The target was a bacterial DUF2185 domain-containing protein, possibly a single domain of a longer chain. The site addressed by the nanobody binder comprised strands bearing nonpolar side chains, an acidic loop and a neighboring helix.

Target sequence: MKFPFEDAPNMATITCCHVIDREKPILYVSHDADDGMWQFLCGEVHELEDGKIVSLYKIFDMDNTVGALYKMPCGYCAERAAVTEGWTIRKK

Starting nanobody: QLQLVESGGGLVQAGGSMRLSCAASGSVTNYIDGWHRQAPGKQRELVAAIIGSSTFYDDSVKGRFTISRDNTKNTVYLQMNSLKVEDTAVYYCARRLPFRDQRVYWGQGTQVTVSS

All structures and binding outcomes below were predicted computationally, and none was measured.

## Round 1: S54M and F99Q

Binder S54 (CDR2) had contacted target K52 and hydrogen-bonded to the I53 backbone, while binder F99 (CDR3) lay against target L41, H46, E47, L48 and G51. Together, S54M and F99Q were expected to lower affinity sharply and were discarded. The complex could not be modelled reliably. Loss of the aromatic packing was a plausible cause, although neither change was tested alone.

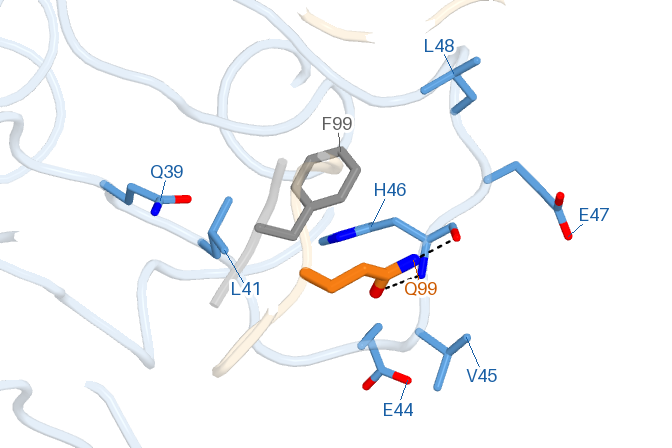
F99Q, with the old side chain gray, the new one orange and target residues, including L41, H46 and L48, blue. Only one of the repeated predictions is pictured each time, with dashes for its possible hydrogen bonds; the description keeps to bonds found in a majority of the models.

## Round 2: I32M

Binder I32 (CDR1) had rested on target strand residue I14. Relative to the incumbent, I32M greatly strengthened the predicted association and was retained. Methionine reached both target I14 and I53, and binder F99 also gained contact with target I14. The longer, flexible side chain probably covered this nonpolar surface more fully.

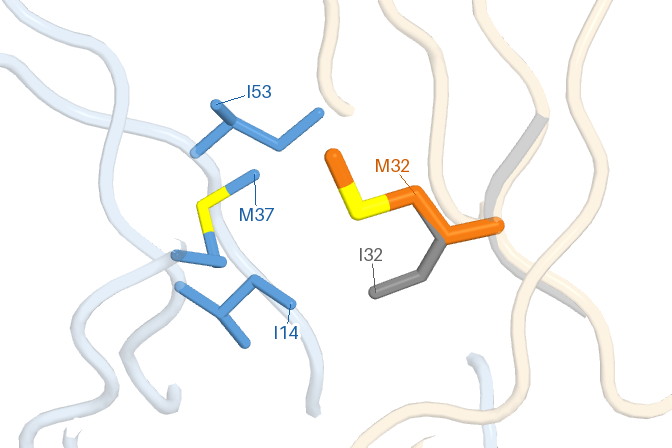
I32M beside target I14, M37 and I53.

## Round 3: R96F

Binder R96 (CDR3) had formed salt bridges with target D32 and D35 and touched I14 and M37. R96F strongly disfavored modelled binding and was rejected. Phenylalanine contacted target I14 and Q39 but formed no salt bridge, presumably leaving the two aspartates without a countercharge.

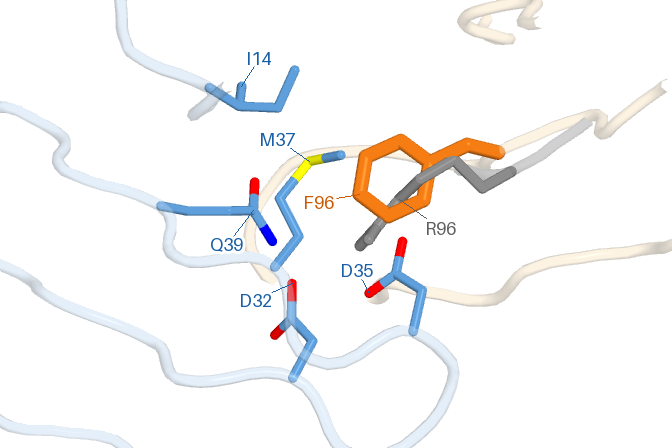
R96F among target I14, D32, D35 and Q39.

## Round 4: S54Y

Binder S54 had met target K52 and the I53 backbone. Given S54Y, binding was predicted to be essentially unaltered, and the incumbent stood. Tyrosine kept the hydrogen bond and added packing against target I53. Bonds gained nearby with target E49 may have been offset by contacts lost elsewhere.

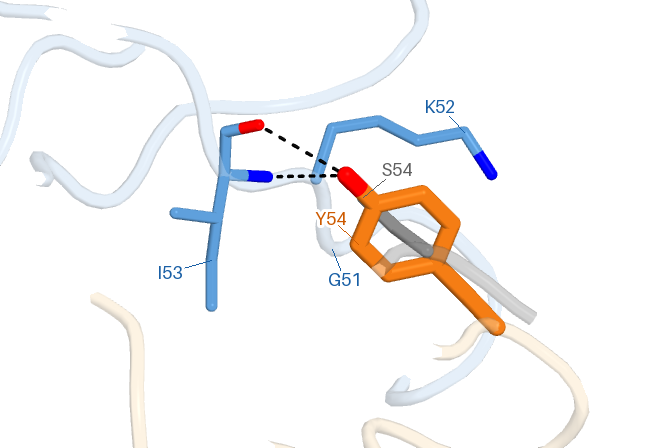
S54Y beside target G51, K52 and I53.

## Round 5: R96Y and V104K

In CDR3, binder R96 had paired with target D32 and D35, and binder V104 had lain against target D34 and D35, its backbone bonded to D34. R96Y with V104K was expected to reduce affinity greatly and was dropped. The lysine paired with target D35, but both original salt bridges and the backbone bond disappeared. A charge at position 104 apparently could not replace these interactions.

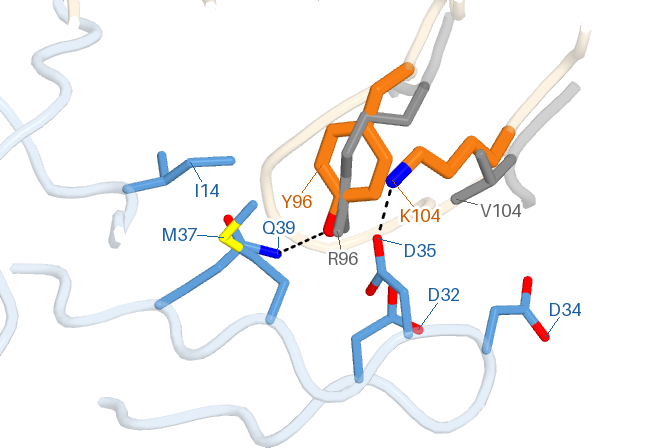
R96Y and V104K near target D32, D34 and D35.

## Round 6: D58G

Binder D58 (CDR2) had only grazed target loop residue N10. D58G did not appreciably alter the computed association and was not adopted. Glycine made no persistent target contact, suggesting that this peripheral position contributed little.

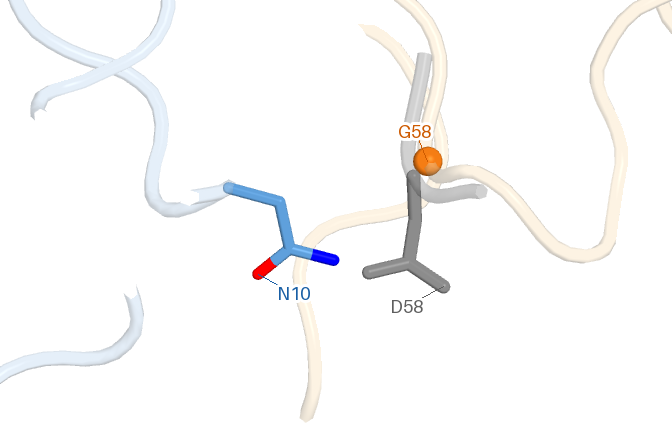
D58G near target N10.

## Round 7: P98V

Binder P98 (CDR3) had made marginal contact with target I14, Q39 and L48. P98V favored predicted binding and joined I32M in the incumbent. Valine settled against target I14, while binder M32 gained contact with target M37 and the backbone of binder D101 bonded to target Q39. Better nonpolar packing, perhaps with relief of proline's backbone constraint, could explain the gain.

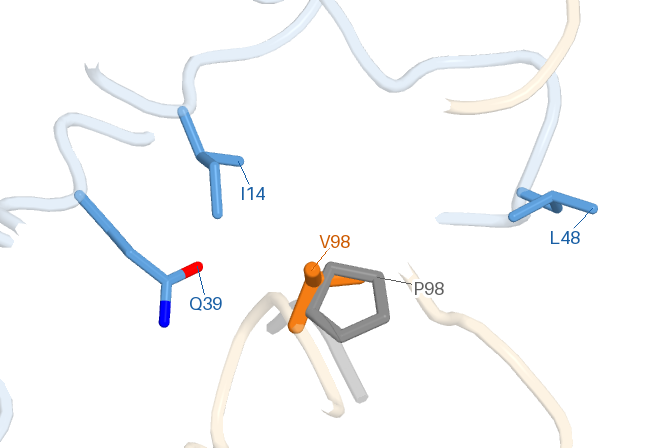
P98V beside target I14, Q39 and L48.

## Round 8: F56W

Binder F56 (CDR2) had covered target A12 and I53. With F56W, modelled binding was about the same, so phenylalanine stayed. Tryptophan preserved both contacts and hydrogen-bonded to the target N10 backbone, an addition that seemed to count for little.

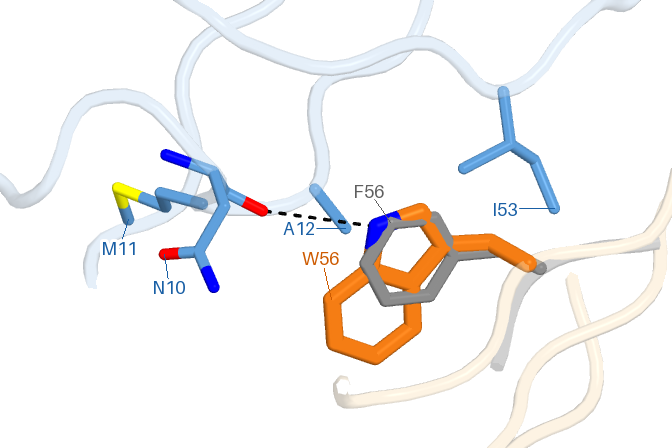
F56W beside target N10, A12 and I53.

## Round 9: S54T and Q102L

Binder S54 had bonded to the target I53 backbone. Binder Q102 (CDR3) had contacted target D32 and D34 and bonded to the backbone of A33 and D34. S54T with Q102L was expected to lower affinity markedly and was discarded. Threonine touched target K52 and I53, and leucine touched target K92, but neither kept those hydrogen bonds. Either loss could have been responsible.

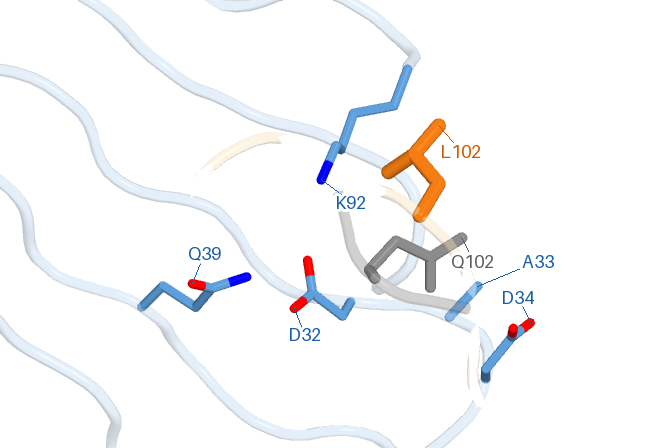
Q102L near target D32, A33, D34 and K92.

## Round 10: F56W and R103T

Binder F56 had rested on target A12 and I53, whereas binder R103 (CDR3) merely brushed target D34. F56W with R103T left the predicted association near that of the incumbent, which was kept. Tryptophan behaved as before and threonine remained peripheral, suggesting that the charge at position 103 was dispensable.

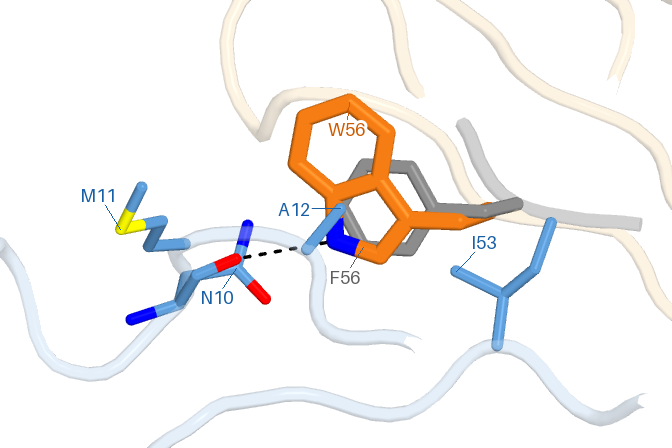
F56W with target N10, M11, A12 and I53.

## Round 11: I51L

Binder I51 (CDR2) had sat against target L48, G51, K52 and I53. I51L had a roughly neutral influence on computed binding and was not retained. Leucine exchanged target L48 for I14, apparently an even trade of nonpolar contacts.

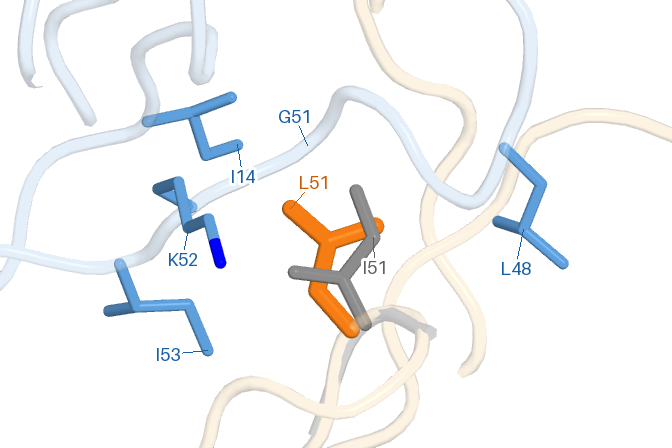
I51L among target I14, L48 and I53.

## Round 12: T55Q and R96G

Binder T55 (CDR2) had scarcely reached target I53, while binder R96 engaged target I14, D32 and D35. Given T55Q and R96G, predicted binding was greatly diminished, and both were rejected. Glutamine stayed marginal, glycine held no stable contact, and binder R100 lost its contacts with target Y28 and E79. Removal of the charge at position 96 was the likelier cause, consistent with round 3.

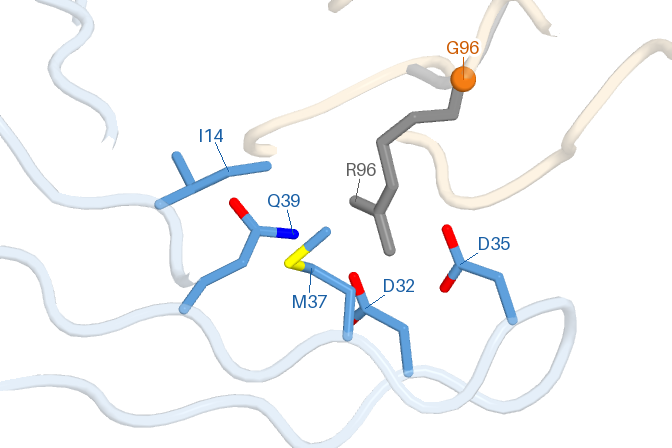
R96G near target I14, D32 and D35.

## Round 13: M32K and Q102R

Binder M32 had spanned target I14, M37 and I53, and binder Q102 had bonded to the backbone of the target's acidic loop. M32K with Q102R was expected to cut affinity substantially and was dropped. Lysine lost contact with target I14, while arginine lost the backbone bonds and approached target K92. Charge on a nonpolar surface, missing hydrogen bonds and repulsion could each have contributed.

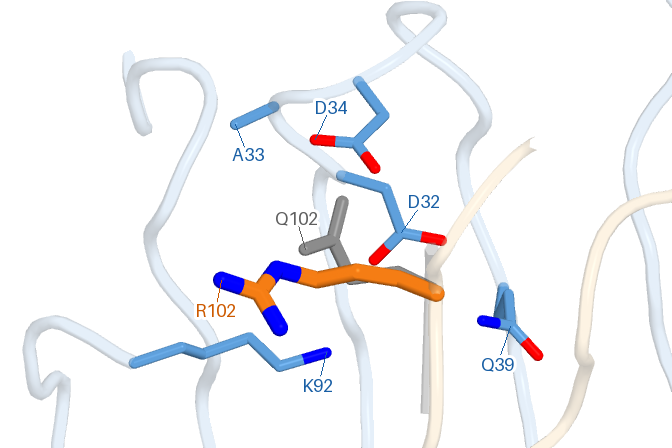
Q102R near target D32, A33, D34 and K92.

## Round 14: V98Q

Binder V98 had leaned on target I14. Relative to the incumbent, V98Q weakened the modelled association, so valine stayed. Glutamine found no lasting contact, and hydrogen bonds gained elsewhere did not appear to compensate. A polar amide probably suited target I14 less well than a compact nonpolar group.

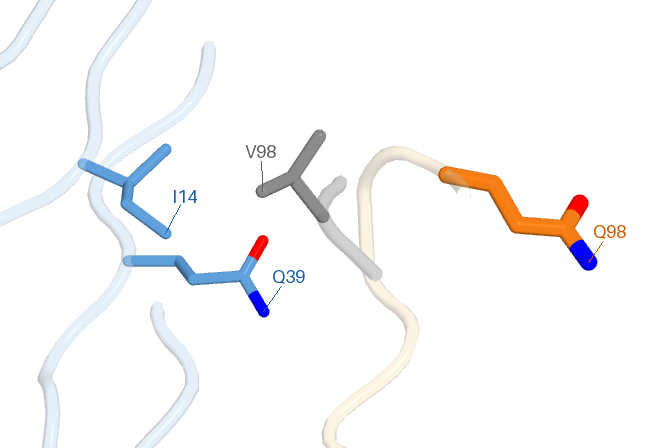
V98Q beside target I14 and Q39.

## Round 15: N30L and R96K

Binder N30 (CDR1) had bonded to the backbone of target helix residue L48, and binder R96 had engaged target I14, D32 and D35. N30L with R96K favored predicted binding, and both entered the incumbent. Leucine traded the hydrogen bond for packing against target E47 and L48, and binder Y31 also reached target L48. Lysine kept both salt bridges and added packing with target D35 and M37. Closer packing at either position could have produced the gain.

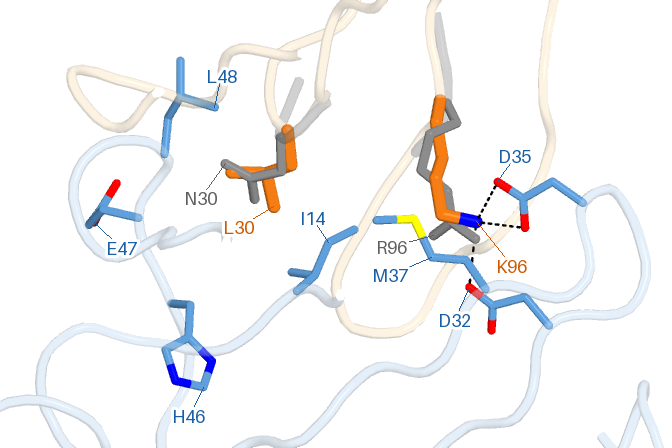
R96K and N30L with target D32, D35, E47 and L48.

## Round 16: F56T and R100M

Binder F56 had contacted target A12 and I53. Binder R100 (CDR3) had lain on target Y28, paired with E79 but close to the like-charged R90. Given F56T and R100M, binding was expected to be largely unaltered, and the incumbent stood. Threonine retained only target I53, and methionine only target Y28. Relief of repulsion may have balanced the lost salt bridge and packing.

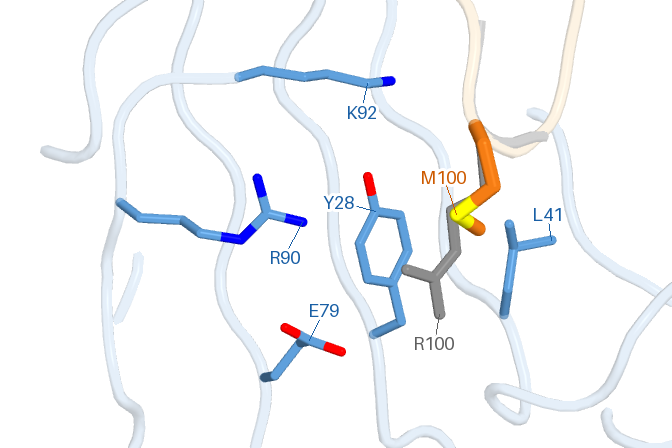
R100M near target Y28, E79 and R90.

## Final design and interface preferences

The best design carried N30L, I32M, R96K and P98V, and its predicted binding was far better than that of the starting nanobody.

Final sequence: QLQLVESGGGLVQAGGSMRLSCAASGSVTLYMDGWHRQAPGKQRELVAAIIGSSTFYDDSVKGRFTISRDNTKNTVYLQMNSLKVEDTAVYYCARKLVFRDQRVYWGQGTQVTVSS

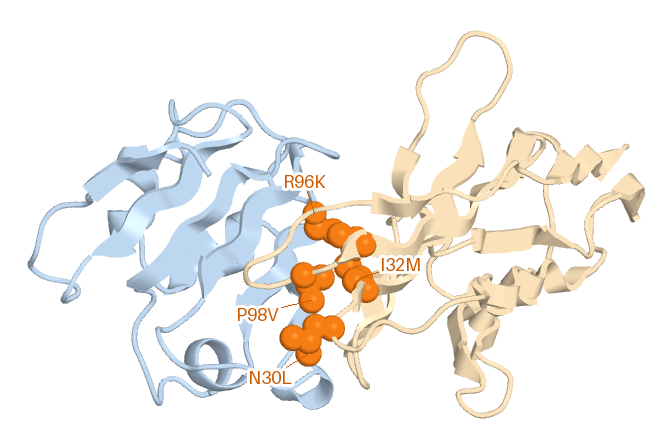
The final complex, with the target pale blue, the binder pale orange and side chains differing from the start as orange spheres.

The predictions favored nonpolar coverage of target I14, M37 and I53, supplied by binder M32 and V98 alongside isoleucine or leucine at position 51. They also favored lysine or arginine at binder position 96, opposite target D32 and D35. Paired changes gave less direct support for binder L30 against the target helix, aromatic F99 against target L41 and H46, and binder Q102 and V104 hydrogen-bonded to the acidic loop.

Binder positions 56, 58, 100 and 103 appeared tolerant, and position 54 accepted a tyrosine that preserved its hydrogen bond. The predictions argued against an uncharged residue at position 96 or a polar one at 98 and, more tentatively, against charge at 32, loss of the ring at 99 and replacement of the amide at 102.